Designing a minibinder against very short patch repair endonuclease

The target is a bacterial very short patch repair endonuclease.

Target sequence: MADIFSKEKRHEIMSRIRNKDTKIEIKVRNWLFHHGIRYRKNYEKVTGKPDIVITKYKIAIFVHGCFWHAHENCKLCRFPKTQVEFWKEKLERNKERDIRIIQDLTKDGWNVFVLWECQVENNFDETMNSLLENILKIKAEHEKT

Starting binder sequence: MRKRTREELFKELKKIYGEEYSDMDLFFITNILINENLSGYDMESEEMKELIKEIADYWRSQN

Co-folded model of the target and the binder:
Amino acid sequence: MADIFSKEKRHEIMSRIRNKDTKIEIKVRNWLFHHGIRYRKNYEKVTGKPDIVITKYKIAIFVHGCFWHAHENCKLCRFPKTQVEFWKEKLERNKERDIRIIQDLTKDGWNVFVLWECQVENNFDETMNSLLENILKIKAEHEKT
Amino acid sequence: MRKRTREELFKELKKIYGEEYSDMDLFFITNILINENLSGYDMESEEMKELIKEIADYWRSQN
């Protein structure tokens, strides 16, 4: 009764690891497409190269892996208690860069949204419906002017 | 057979692999193994050793 896994399972696990960010991005993009939202993906002309851009309304959407972007109070980004300070130092640079990108985009008039891996995986419908509500509010405000 | 907590898994990996991998590598490996529900497996099996190596190689390639 040993807990031993196969070579095939190992390959499946590595496939999931390598493709996880791509899979959650595709899930988000497909949802938006089926709900009538036109966008550009991986738009390099905008600060921070957002994963999804709606240029007409200056909407920038980032899909963040919770570990890579140090999502606060998230179970996907938890560190052993004995070494929290060490981990904070390494990941703080990523957080500071993310904060700066969001500040720069906001200063330039962009509406910035961040979708976290945990939200997309565990609360997808709520996350996407909230995003759509915000997109529609922005669209309505834009059409007043 | 018993699933390890995140702290238990990190301590065990450091004991077994601490000369091969940095603490940062082991934290990333620990996080992946927890998220993939692998905390109950034999950490010294050949397939686990290969998985850990592949995870560490992937982590290093992203940095």

Every structure and outcome described here is a computed prediction, and none comes from a laboratory measurement.

What does E36F+Y41R do to the starting binder? It brings a predicted loss. Originally, E36 in the binder's second helix forms a salt bridge with target R16 and touches I13, while loop residue Y41 lies against target D3 and F5 and hydrogen-bonds to K9. The new design has no reliable placement on the target. Removing an acid and adding a base near these positive residues may be unfavorable, but neither substitution is tested alone.

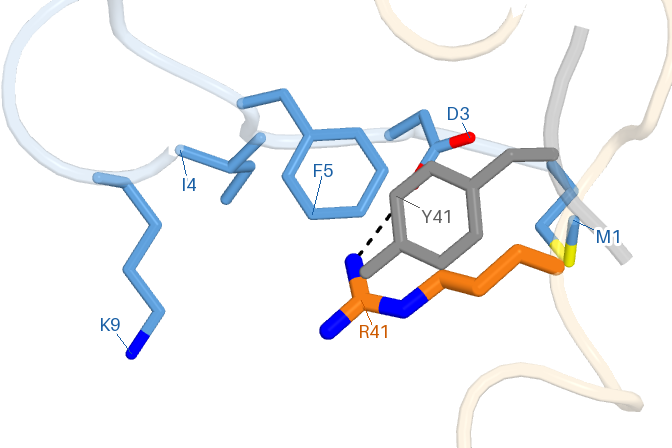
Y41R near target D3, F5 and K9, with the old side chain in gray, the new one in orange and target residues in blue. Only one of the repeated predictions is pictured each time, with dashes for its possible hydrogen bonds; the discussion ignores those that don't recur across predictions.

How does the binder fare with N31L+G40R? The modelled interface deteriorates. N31, in the second helix, rests against target F67, and loop residue G40 only grazes target D3. With both replaced, the binding position becomes uncertain. Losing a polar amide or a flexible glycine could be responsible, so the starting design remains the running best.

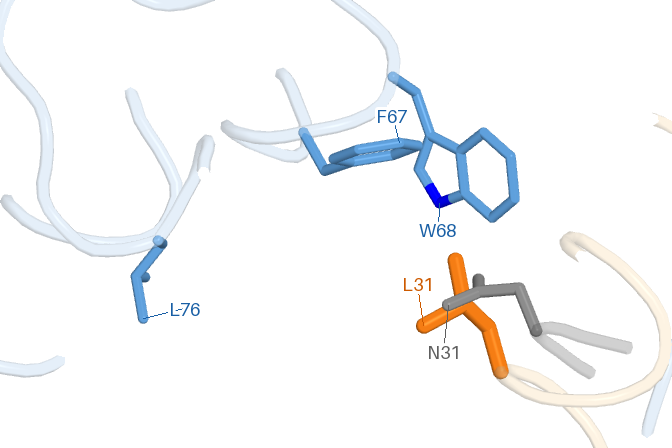
N31L beside target F67, W68 and L76.

What happens with F28Y, in the second helix? Predicted binding is essentially unchanged. The phenylalanine contacts target F67 and W68, whereas the tyrosine contacts F67 alone. Keeping an aromatic ring seems sufficient here, and the substitution is set aside.

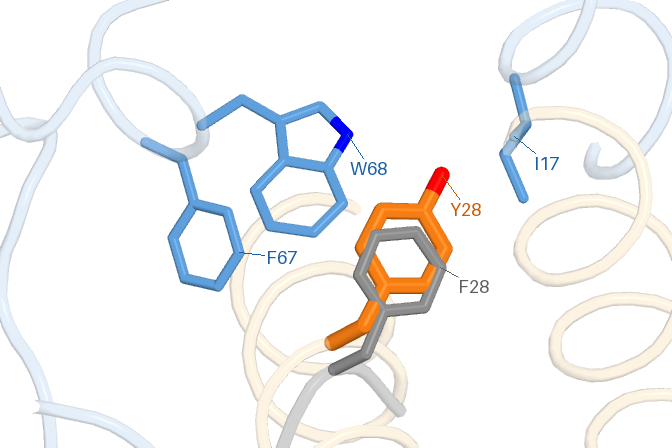
F28Y with target I17, F67 and W68.

What follows from E47F+I55W, both in the third helix? This design is expected to be a weaker binder. E47 lies along target F5, S6 and K7 and pairs with R10, and I55 touches target I17. The variant cannot be placed with confidence. The missing charge or the bulk of the new rings might explain this.

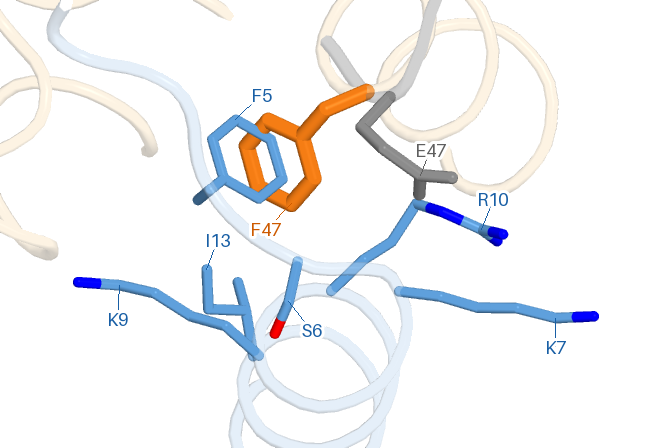
E47F near target F5, S6, K7 and R10, with the variant laid onto the earlier design's pose.

How does F27N, in the second helix, affect the design? It is predicted to diminish binding. The binder's F27 sits against target P80 and W87, and with asparagine there the model finds no dependable arrangement. In this starting design, the ring probably supplies nonpolar contact that a small amide cannot replace.

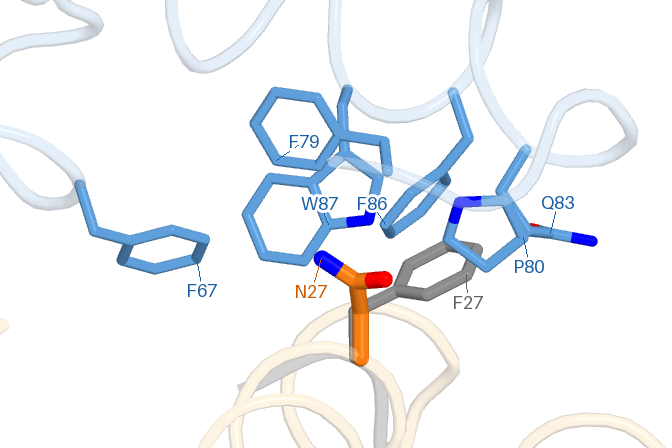
F27N among target F67, F79, P80 and W87.

What about Q62K, at the end of the third helix? The prediction hardly moves. Lysine keeps the glutamine's contact with target W68 and adds a salt bridge to target D21, while binder N63 also reaches W68. An exposed charge pair may gain little over contact with water, and the running best stays as it is.

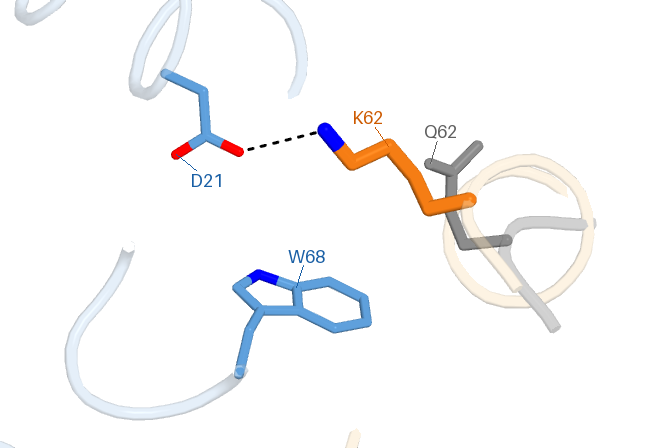
Q62K with target D21 and W68.

What is the effect of R6F, in the first helix? The modelled interface improves. The arginine touches only target R78, but phenylalanine spreads across R78, F79 and P80. Elsewhere, binder N31 now touches R78 and hydrogen-bonds to its backbone, and binder N35 also hydrogen-bonds to R78. A ring plausibly suits this target loop better than a positive charge set beside another. This design becomes the running best.

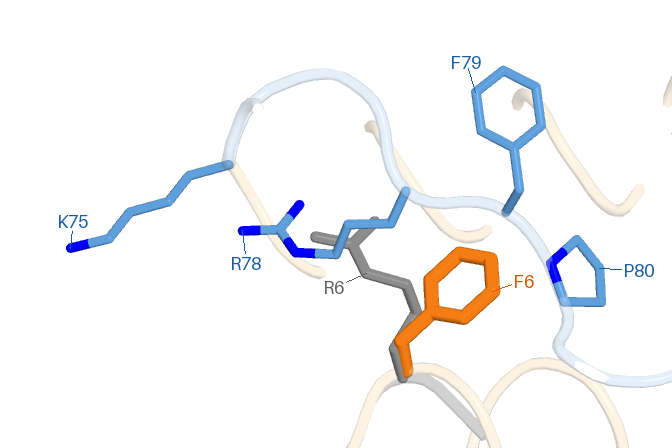
R6F against target R78, F79 and P80.

Where does L51D, in the third helix, take the running best? It causes a large predicted loss. The leucine nestles among target F5, R10, I13 and M14, and the aspartate variant has no well-defined binding position. A short, charged side chain is probably costly to bury in this mostly greasy patch.

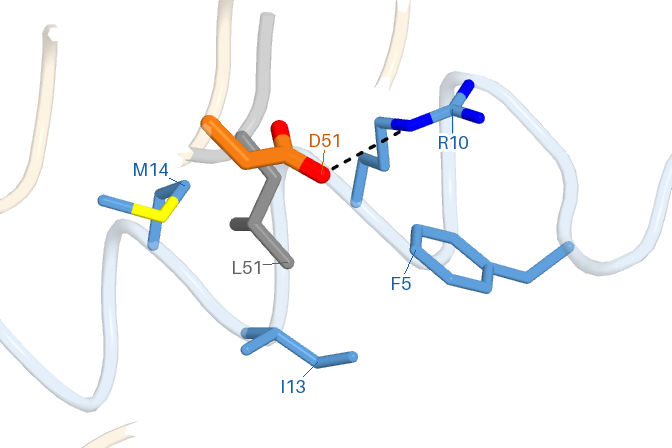
L51D among target F5, R10, I13 and M14.

And how does E47N+L51E compare with the running best? It is predicted to bind more weakly. N47 touches target F5 and hydrogen-bonds to its backbone, but gives up the R10 salt bridge and the S6 and K7 contacts. E51 retains target F5, R10 and M14 but not I13. Binder I55 also leaves target I17, while new contacts with target K9 and L76 evidently fail to compensate. The result fits a nonpolar preference at position 51, although either substitution could contribute.

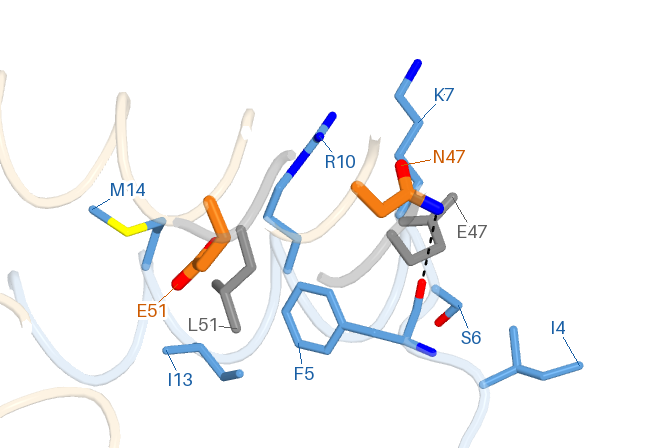
E47N+L51E with target F5, S6, K7, R10, I13 and M14.

What does E54D do in the third helix? It leaves the modelled interface about as good as before. Both acids form a salt bridge with target R10 and touch M14, which suggests that either length can serve. The running best is unchanged.

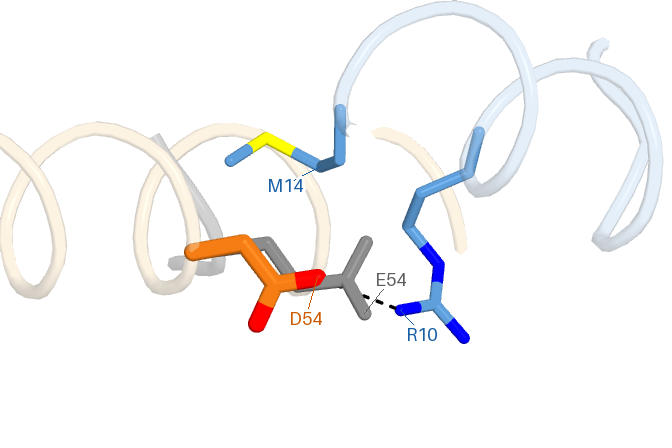
E54D beside target R10 and M14.

What comes of L38A, in the loop after the second helix? There is no clear predicted gain or loss. Leucine leans on target I13, which alanine scarcely reaches. That contact appears dispensable, though the design gives no reason to adopt alanine.

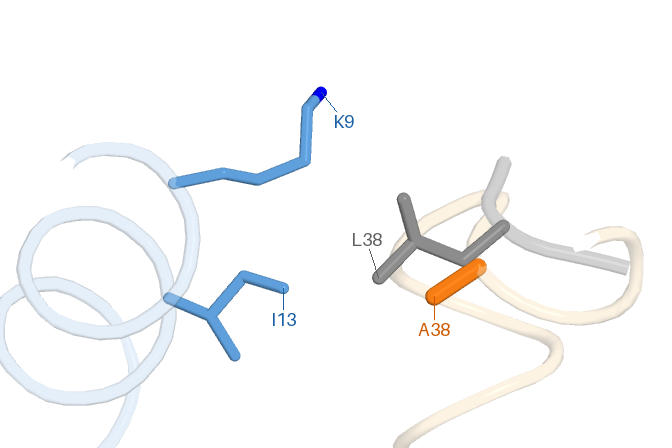
L38A near target K9 and I13.

How does the first helix take E7D? Expected binding stays level. Glutamate contacts target P80 and K81 and hydrogen-bonds to the K81 backbone, while the shorter aspartate only brushes these residues. Those interactions seem to matter little in this design, and the substitution is not kept.

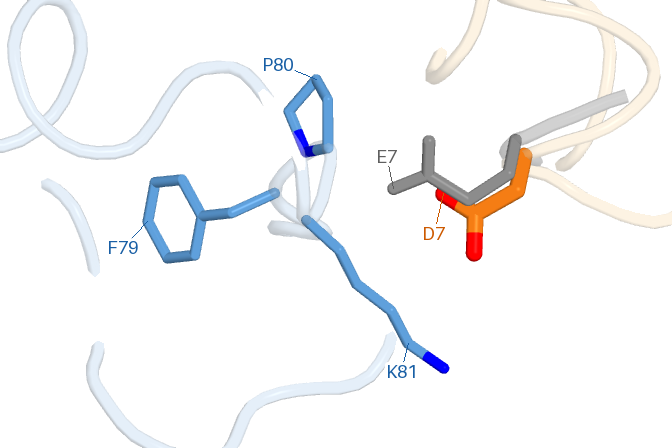
E7D next to target F79, P80 and K81.

What happens when F27N+F28Y is made in the running best? The pair is predicted to boost binding, and this design takes over. Before the change, binder F27 contacts target F67, R78, F79, P80 and W87. N27 keeps W87 and hydrogen-bonds to the R78 backbone, while Y28 meets target F67 as F28 did.

In the starting design, F27N alone gives a predicted loss and F28Y alone is neutral. One possibility is that binder F6 now covers target R78 to P80, freeing position 27 for a polar role. Cooperation with Y28 is also possible, and these designs do not separate the explanations.

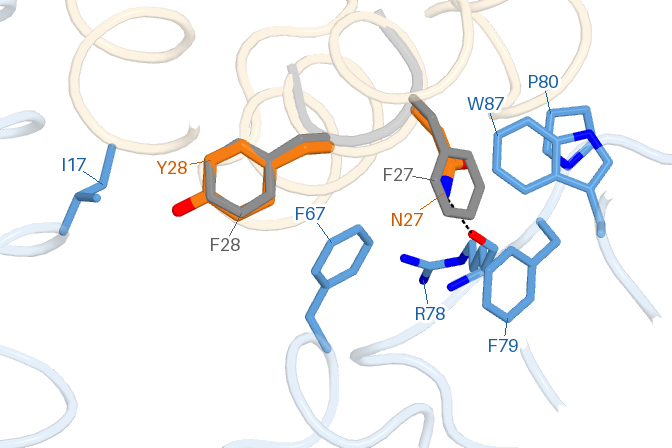
F27N+F28Y with target F67, R78, F79, P80 and W87.

What does E7D+E54D bring to this running best? It yields a predicted gain and is carried forward. D7 keeps the contact with target K81 and the hydrogen bond to its backbone, but leaves P80. D54 preserves the R10 salt bridge and the M14 contact, and binder M48 loses touch with target F5. The contacts do not explain the gain. Each substitution is neutral alone in an earlier design, so neither can take the credit.

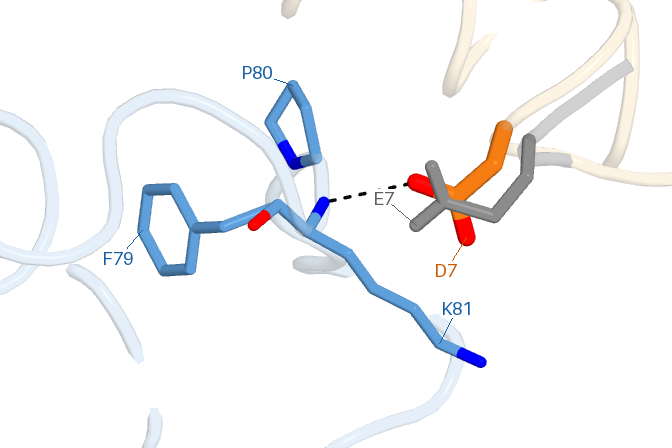
E7D with target F79, P80 and K81.

How does M24Y, in the second helix, work out? The design is expected to be a weaker binder, so methionine stays. Both side chains contact target F86, W87 and K90, leaving the cause unclear. Flexible methionine may simply fit this surface better than a rigid ring.

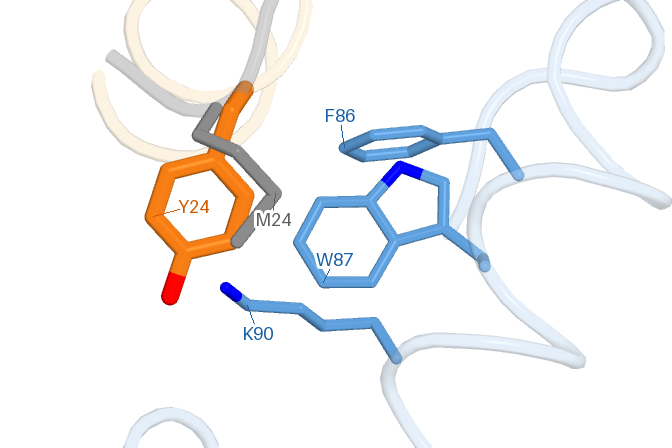
M24Y against target F86, W87 and K90.

What is the result of W59Y, in the third helix? The modelled interface improves, making this the running best. Tyrosine contacts target F67 and W68, just as tryptophan does. Binder Y28 gains target W68 and binder M1 gains target D3, while binder N27 loses a contact with target F67. The smaller ring may let the neighboring aromatics settle together more comfortably.

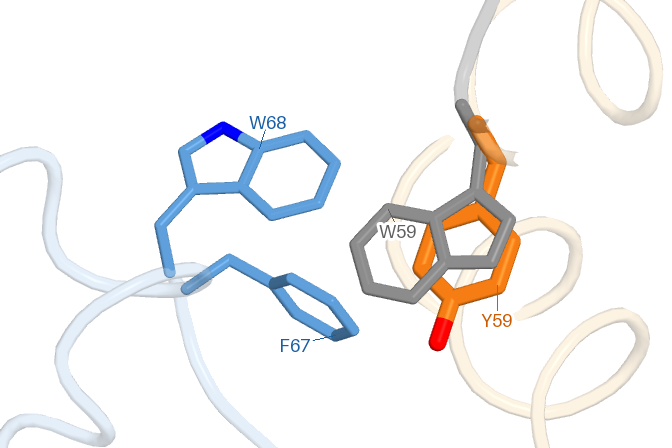
W59Y beside target F67 and W68.

What does I32V do in the second helix? It makes no appreciable difference to predicted binding. Valine touches target I17 just as isoleucine does, so either branched, nonpolar side chain seems adequate. The running best retains isoleucine.

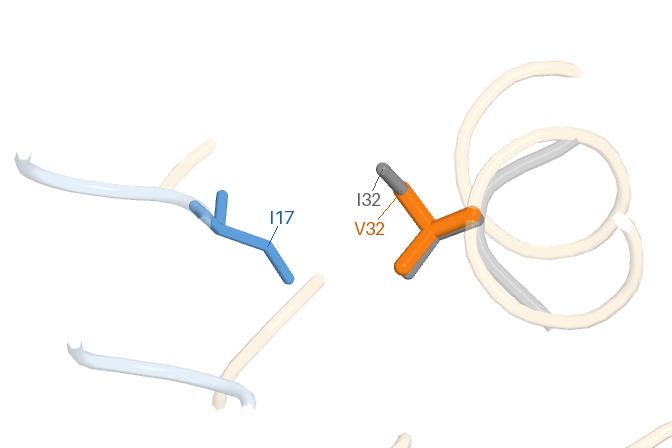
I32V next to target I17.

How does K11E+N35I, in the first and second helices, turn out? Predicted binding is about the same, and the pair is not adopted. K11 has no consistent target partner, whereas E11 hydrogen-bonds to target T82. I35 keeps the contact with target L76 but cannot make the asparagine's hydrogen bond to R78. Binder M1 and L38 also lose target D3 and I13, respectively. These changes may offset one another.

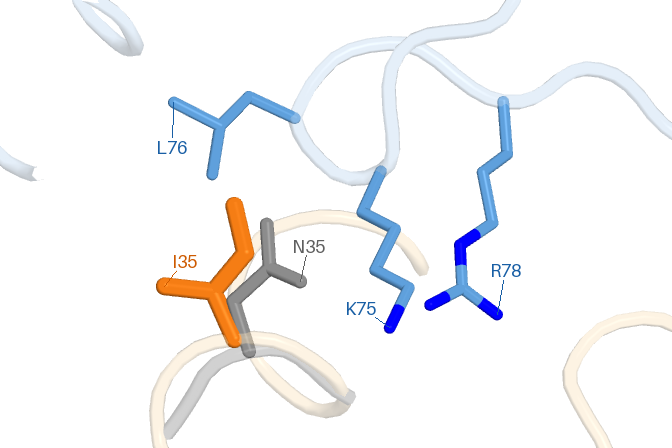
N35I near target K75, L76 and R78.

The best design overall carries R6F+E7D+F27N+F28Y+E54D+W59Y. It shows a large predicted gain over the start, and its interface is modelled with confidence.

Final binder sequence: MRKRTFDELFKELKKIYGEEYSDMDLNYITNILINENLSGYDMESEEMKELIKDIADYYRSQN

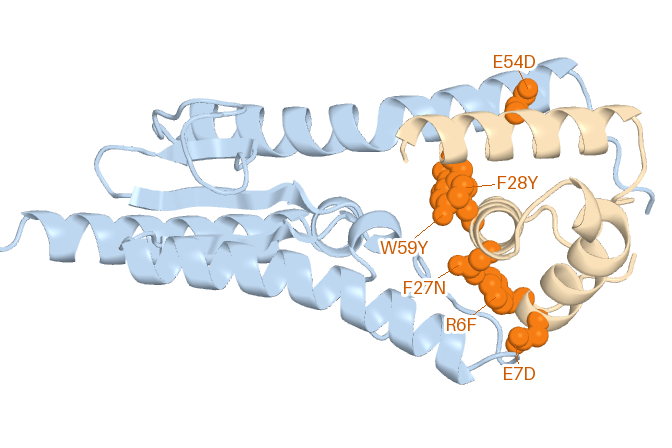
The whole final complex, with the target in pale blue, the binder in pale orange and side chains that differ from the start as orange spheres.

For this target, the predictions favor nonpolar contact bordered by acids and hydrogen-bonding groups. Against target F5, R10, I13 and M14, they favor leucine at binder position 51, with acids at 47 and 54 pairing with R10. Binder E36 and Y41 engage target R16 and K9 nearby and are worth keeping, though the evidence for them, as for E47, comes only from paired substitutions.

Along the target loop from R78 to K81, the predictions favor phenylalanine at binder position 6. In the best design, N27, N31, N35 and D7 supply hydrogen bonds to this loop, with N27 favored only in the presence of F6 and Y28. Target F67 and W68 are met by aromatic rings, with tyrosine preferred over tryptophan at binder position 59 and accepted at 28. Methionine at 24 suits target F86, W87 and K90, and a branched nonpolar residue at 32 suits target I17.

The predictions argue against an acid at binder position 51, tyrosine at 24, and asparagine at 27 in the otherwise unchanged starting design. They also disfavor the pairs E36F+Y41R, N31L+G40R and E47F+I55W. An added salt bridge or hydrogen bond does not guarantee a predicted gain, and a substitution's effect can depend on the rest of the binder.